The binder covered a largely hydrophobic surface on the bulb-type lectin domain of the mannose-specific lectin from Galanthus nivalis, where strands from the two ends of the target's chain lie together, bordered by charged residues.

Target sequence: DNILYSGETLSTGEFLNYGSFVFIMQEDCNLVLYDVDKPIWATNTGGLSRSCFLSMQTDGNLVVYNPSNKPIWASNTGGQNGNYVCILQKDRNVVIYGTDRWATGTHTG

The starting design, a 69-residue minibinder: MVYVLVLEAPPDEPPDSYPDEVRAFAEDPRFRLVSREEVSTKRGRRVLVLEWVDDDTGETYVIFVRRPA

Co-folded model of the target and the binder:
């Protein structure tokens, strides 16, 4: 599964994957994109809390919350309420798409 | 150029019908459906993923439709 739809969450230890790519909400509250076992990108929020969850919100913001529902990281992409997806793509990019915008971002070759 | 639409199907739509936004593509001979898949989200919701190509420009439209719970 490589799609997180708006209104859904990744709980602690859950992940999106595509082939060898893994986008995981870790127990230490770091949100990390791995290529096999190599961290490619992270929020660098490890140790700030435990057992966080990642929310793809209907306002377009992608947010890591601690168990008390306090935001510890956000993509800061919030805007109009609507439908959004967060996708781990085959080119390794993680992208948020929404109803009120079109986006380019497909890499070739 | 890839354009993306992200939609929720209304709860009382027939299961075989396209939402109105998608129907505009299906009824226009300029657009060709090149892919139709259904996938599940982590929470078990079904998502229809459609890919259309505009034959005049070569541009792609990817449409996500989450089905009713």
């Amino acid at each position: 599964d490589n799609i997180l739809y708006s209104g859904e969450t990744l709980s602690t230890g859950e992940f999106l994957n595509y082939g060898s790519f893994v986008f995981i909400m870790q127990e230490d509250c770091n949100l990390v994109l791995y290529d096999v076992d190599k961290p490619i990108w992270a929020t660098n929020t490890g140790g700030l809390s435990r057992s966080c969850f990642l929310s793809m919100q209907t306002d377009g913001n992608l947010v890591v919350y601690n168990p008390s529902n306090k935001p510890i990281w956000a993509s800061n992409t919030g805007g109009q309420n609507g439908n959004y997806v967060c996708i781990l793509q085959k080119d390794r990019n993680v992208v948020i798409y929404g109803t009120d915008r079109w986006a380019t971002g497909t890499h070739t070759g | 150029m890839v354009y993306v639409l992200v939609l929720e199907a209304p709860p009382d739509e027939p299961p075989d019908s396209y939402p109105d936004e998608v129907r505009a593509f299906a009824e226009d001979p300029r657009f060709r459906l090149v892919s139709r898949e259904e996938v599940s989200t982590k929470r078990g919701r079904r998502v229809l993923v459609l890919e259309w190509v505009d034959d005049d420009t070569g541009e792609t439209y990817v449409i996500f439709v989450r089905r009713p719970a």

All structures and all gains or losses in binding came from computation, and none was checked by experiment. Below, target residues are labelled as such, and all others belong to the binder. Each mutant was made from the best design so far, the incumbent, and compared with it.

The first mutant was E8->D + T41->D. E8, on strand 1, only grazed target Y5 and N83, while T41, on strand 2, lay against target E8 and hydrogen-bonded to it. Predicted binding was weaker, and no reliable complex emerged. Replacing a hydroxyl with a negative charge beside a glutamate may have hurt, though the two mutations were not separated.

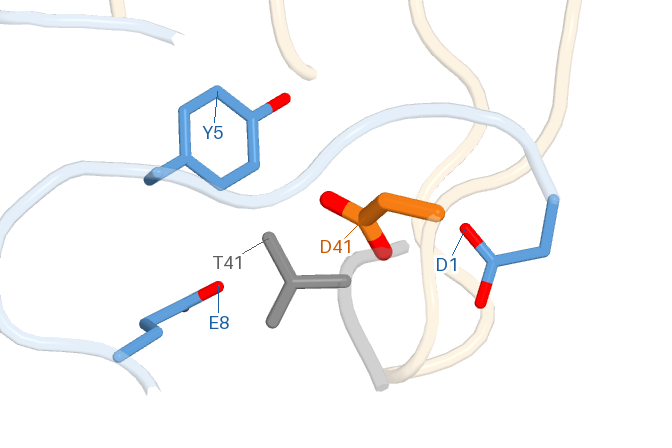
T41->D is shown with the old side chain in gray, the new one in orange, and target D1, Y5 and E8 in blue. Dashes in these pictures mark polar contacts in a single prediction; only those that persist from model to model count as bonds in the text.

M1->A + Y3->S + T41->H changed the same threonine and two residues that had no lasting contact with the target. This also weakened predicted binding. The binder could not be placed with confidence, so loss of the threonine's bond to target E8 was only a plausible cause.

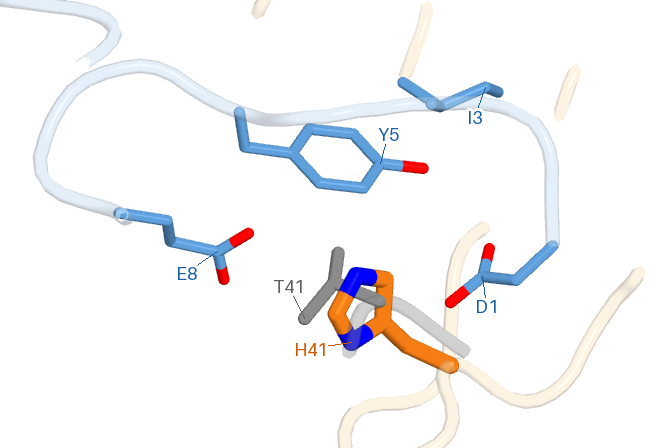
T41->H is shown near target D1, I3, Y5 and E8.

V6->Y + L7->H altered strand 1, where V6 sat among target Y5, N83, Y84, V85, Y97 and G98, and the L7 backbone hydrogen-bonded to target Y5. The mutant was predicted to bind more weakly, and its placement was uncertain. Burying a tyrosine hydroxyl could have been costly, or histidine could have disturbed the strand.

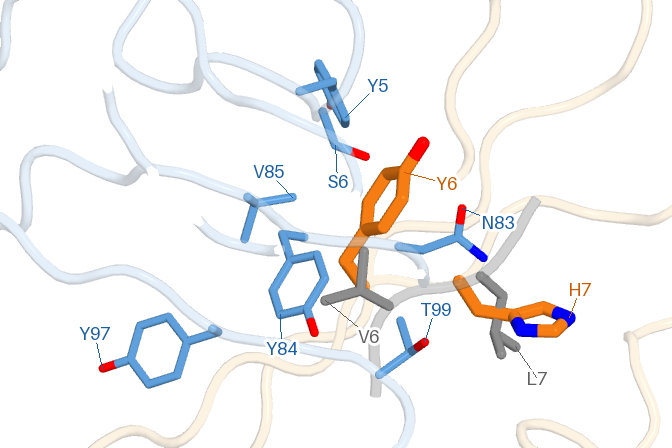
V6->Y + L7->H is shown with target residues including Y5, N83, Y84, V85 and Y97.

V2->H replaced a strand 1 residue with no consistent target partner. Predicted binding was essentially unchanged, and the starting design remained the incumbent. The histidine hydrogen-bonded to target Y97, and K42 added contacts with target D1 and F15. A hydrogen bond at the rim may have gained little over bonding to water.

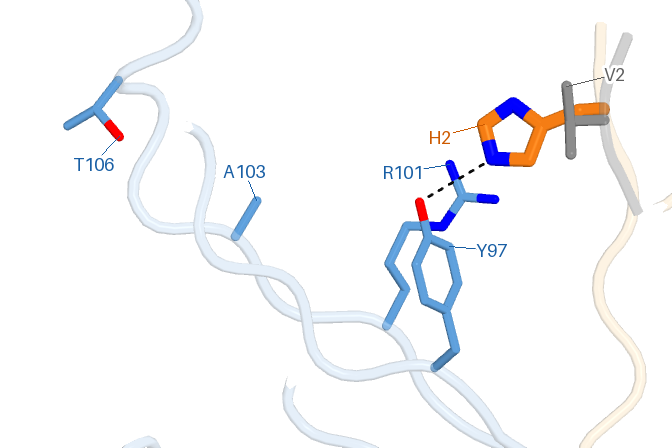
V2->H appears beside target Y97, R101, A103 and T106.

V6->A + R45->G shortened the valine in the patch around target V85 and removed a strand 3 side chain that brushed target E8. Binding was predicted to weaken. There was no dependable pose to inspect, but alanine may have left the patch underfilled, and glycine may have loosened its strand.

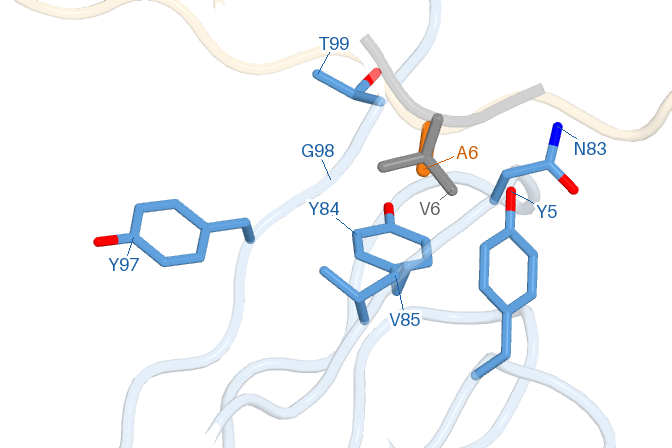
V6->A is drawn with target residues including Y5, Y84, V85 and Y97.

F64->S changed a strand 4 residue whose ring rested on target I3, V85 and I87. The result was weaker predicted binding, without a well-defined complex. A small polar serine probably could not cover these aliphatic side chains as the ring had.

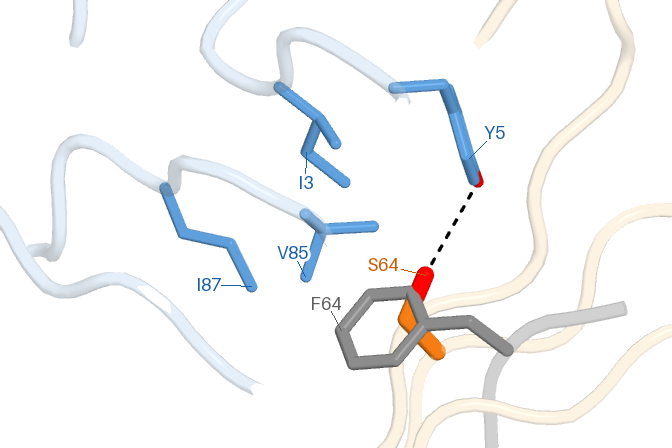
F64->S is shown opposite target I3, Y5, V85 and I87.

K42->V replaced a loop lysine that formed a salt bridge with target D1 and a hydrogen bond to the backbone of target F15. Predicted binding was stronger, and this mutant became the incumbent. The valine nestled against target L4, L10 and L16, and its backbone bonded to that of target I3. T41 gained packing against target I3 and Y5, while R43 lost hydrogen bonds to target T9 and S11. Covering the leucines apparently outweighed the polar contacts given up.

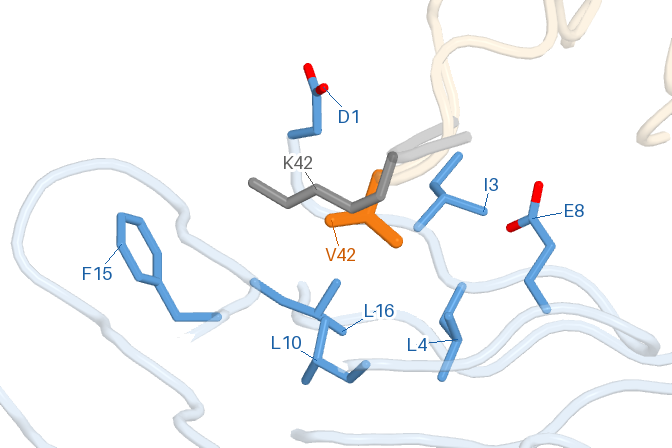
K42->V is shown with target residues including D1, I3, L4, L10 and L16.

T41->Y put a large ring where threonine now touched target I3, Y5 and E8, still hydrogen-bonding to the glutamate. Predicted binding fell sharply, and no trustworthy pose was found. The space was probably too tight for tyrosine.

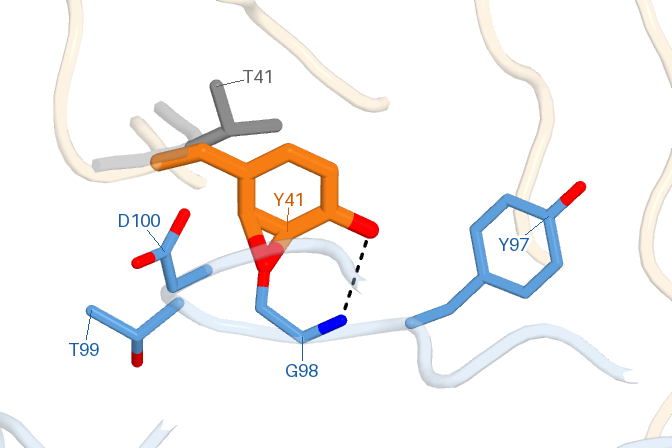
T41->Y is shown with the old binder laid onto the new pose, near target Y97, G98, T99 and D100.

S40->R + T41->D changed that threonine along with its strand 2 neighbour, which only skimmed target D1 and I3. The pair gave weaker predicted binding. R40 lay against target D1 and made backbone hydrogen bonds with target N2 and I3. D41 still touched target I3 but brought its charge close to target E8, suggesting that repulsion had replaced a useful bond.

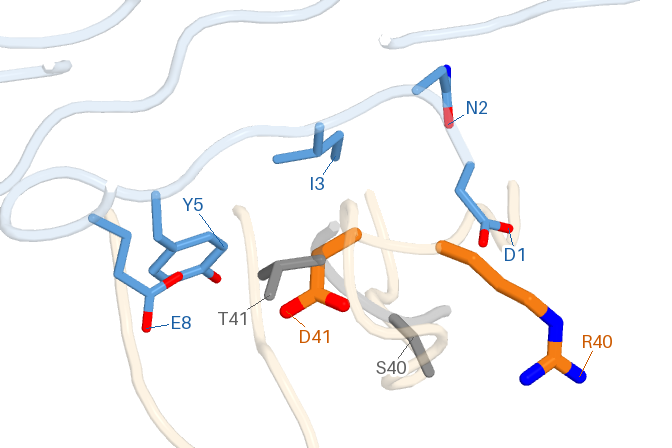
S40->R + T41->D is drawn with target D1, N2, I3, Y5 and E8.

T41->D was then made alone, at the same site beside target I3, Y5 and E8. Predicted binding was again weaker. Of those partners, aspartate kept only target I3, and contacts shifted along strands 1 and 4. This mutation was therefore unfavorable by itself, probably because a carboxylate could not donate the threonine's hydrogen bond.

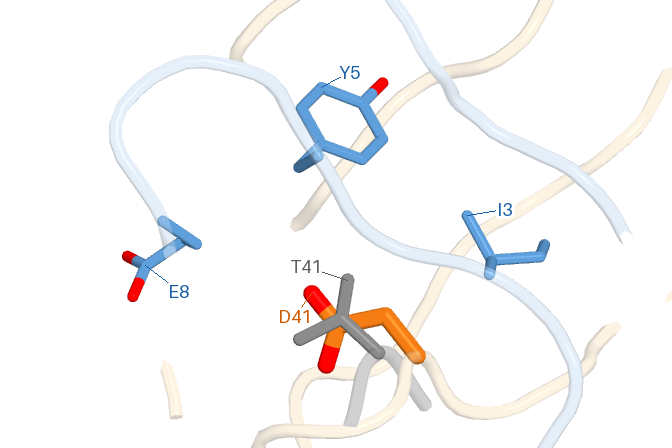
T41->D appears next to target I3, Y5 and E8.

V6->F + T41->D combined that threonine mutation with a larger residue in the patch around target Y84 and V85, where valine had sat. The combination strengthened predicted binding, and both mutations were carried forward. F6 contacted target Y5, N83, Y84, V85, G98 and T99, E37 gained a hydrogen bond to target Y18, and D41 sat near the like charge of target E8. Since aspartate alone had hurt, the gain was best attributed to phenylalanine, which presumably filled the patch more fully without bringing a hydroxyl into it.

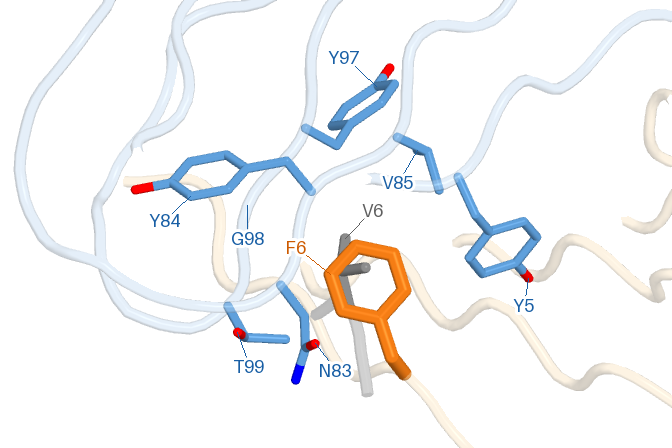
V6->F is shown among target Y5, N83, Y84, V85, Y97, G98 and T99.

S40->R replaced a serine that now hydrogen-bonded to target D1 and paired with the backbone of target N2. Predicted binding held about level, and the mutation was not kept. Arginine leaned on target D1 and preserved the backbone bond, suggesting that the main chain mattered more here than the side chain.

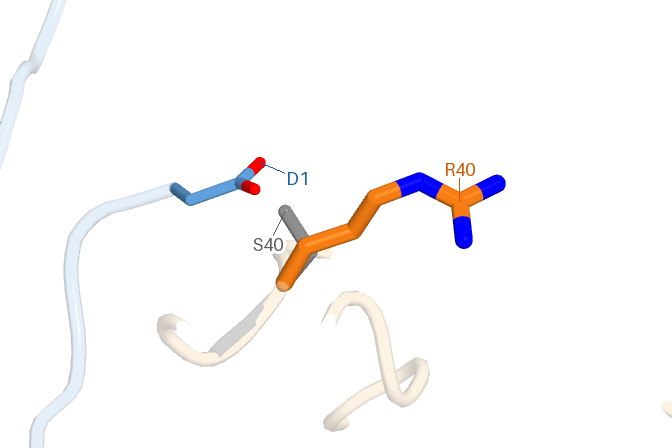
S40->R is shown beside target D1.

M1->I changed the binder's first residue, which had no persistent target contact. The prediction was for weaker binding. Isoleucine found no steady partner either, and F6, V42 and V47 actually gained packing, so the contacts did not explain the result.

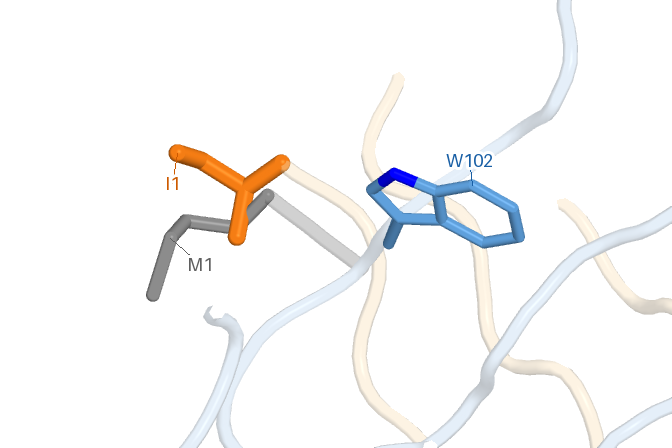
M1->I is drawn with target W102.

S40->R + V42->A + V62->F altered the serine beside target D1, the valine on target L10 and L16, and a strand 4 valine just within reach of target Y97. Predicted binding was much weaker, with no credible pose. Because S40->R alone had been neutral, lost leucine coverage at position 42 or crowding at position 62 seemed the likelier cause.

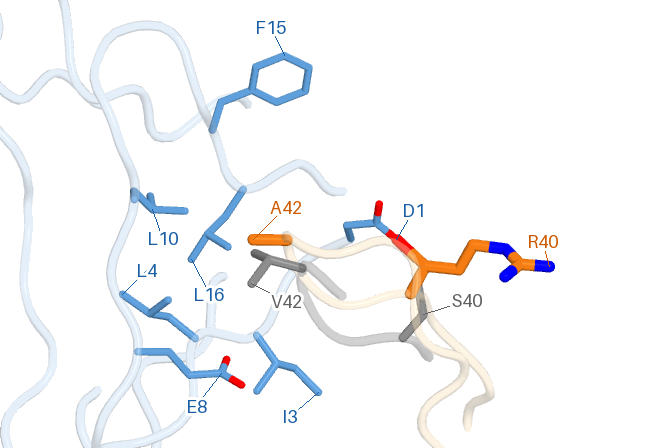
S40->R + V42->A is shown with target residues including D1, I3, L4, L10 and L16.

V4->A + S35->D + S40->R changed a strand 1 valine touching target Y97 and G98, a strand 2 serine without a regular partner, and the serine bonded to target D1. Predicted binding was slightly stronger, and all three entered the incumbent. A4 still touched target Y97, now joined by V2, while R40 rested on target D1 and D35 formed a salt bridge with target K90. That charge pair was a plausible source of the small gain, but no mutant isolated it.

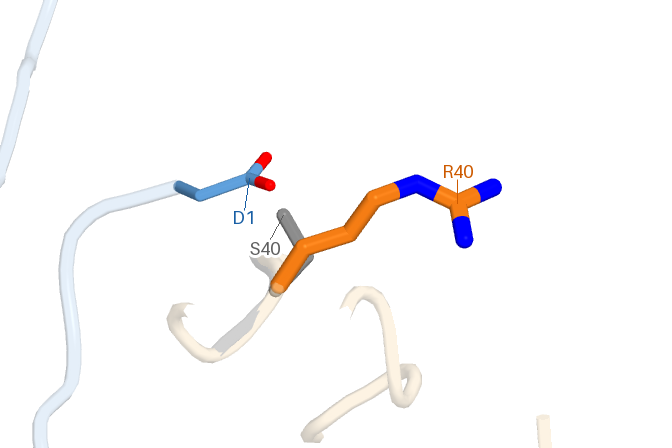
S40->R appears with target D1.

E37->V + F64->Y + R66->W replaced the glutamate bonded to target Y18, the ring over target I3, V85 and Y97, and a strand 4 arginine lying against target Y5. A large drop in predicted binding followed, and the binder's position was unresolved. A lost hydrogen bond, a buried hydroxyl or the bulk of tryptophan could each have contributed.

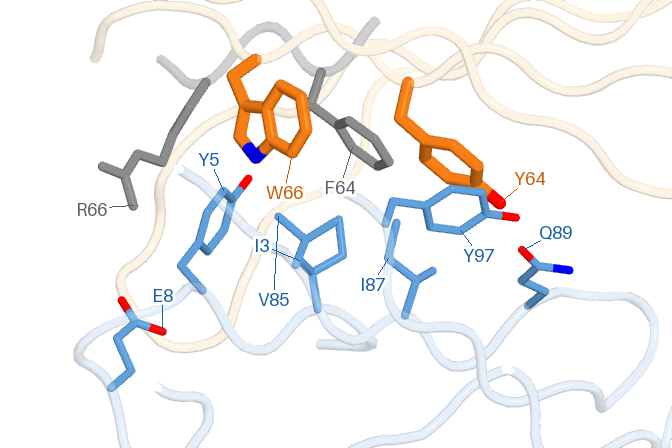
F64->Y + R66->W is drawn with target residues including I3, Y5, E8, V85 and Y97.

F6->N + E37->F exchanged the ring covering target N83, Y84, V85 and G98 for an amide, and the partner of target Y18 for a ring. This mutant was predicted to bind far more weakly and yielded no reliable complex. Asparagine probably suited the hydrophobic patch poorly, and phenylalanine could not keep the glutamate's hydrogen bond, but their shares were unknown.

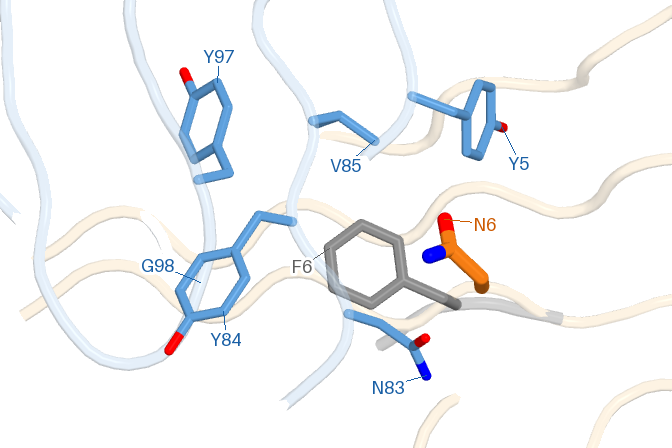
F6->N is shown among target Y5, N83, Y84, V85, Y97 and G98.

E59->D shortened a strand 4 side chain that had no sustained contact with the target. Predicted binding became slightly stronger, and the mutation was kept. Aspartate made no steady contact either, leaving the gain unexplained by the interface.

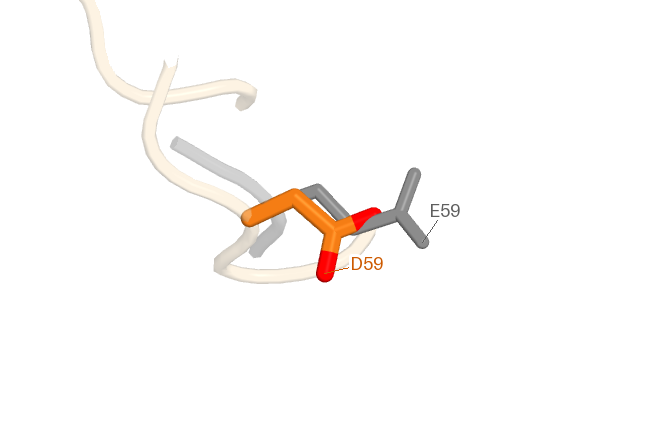
E59->D is shown with no target residue close enough to draw.

That mutant was the best design overall, carrying V4->A + V6->F + S35->D + S40->R + T41->D + K42->V + E59->D. Its predicted binding was far stronger than the starting design's, and its interface was modelled with moderate confidence.

Final sequence: MVYALFLEAPPDEPPDSYPDEVRAFAEDPRFRLVDREEVRDVRGRRVLVLEWVDDDTGDTYVIFVRRPA

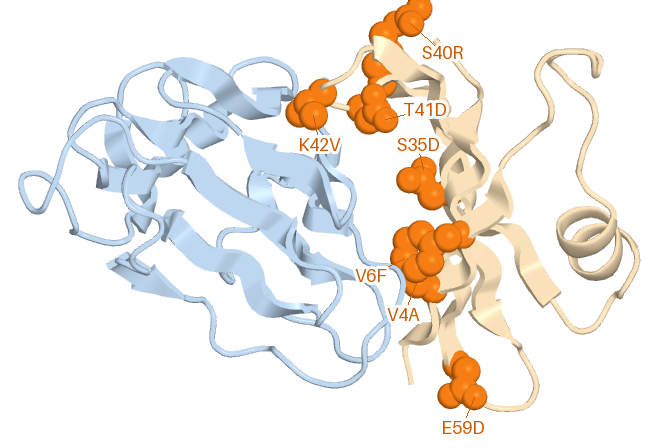
The whole final complex is shown with the target in pale blue, the binder in pale orange, and side chains that differ from the start as orange spheres.

The predictions favored a binder with hydrophobic anchors: phenylalanine at position 6 against target Y84 and V85, valine at 42 on target L4, L10 and L16, and phenylalanine at 64 over target I3, V85 and Y97. Backbone hydrogen bonds from positions 40 and 42 to target N2 and I3 accompanied them, with serine or arginine acceptable at 40. Acidic residues at 35 and 37 met target K90 and Y18, although neither was tested alone. Position 41 favored threonine over aspartate or tyrosine; D41 was carried along with F6, and restoring threonine remained untested. The predictions argued against small or polar side chains at the anchors, most directly at 64, and against bulk or negative charge at 41, beside target E8.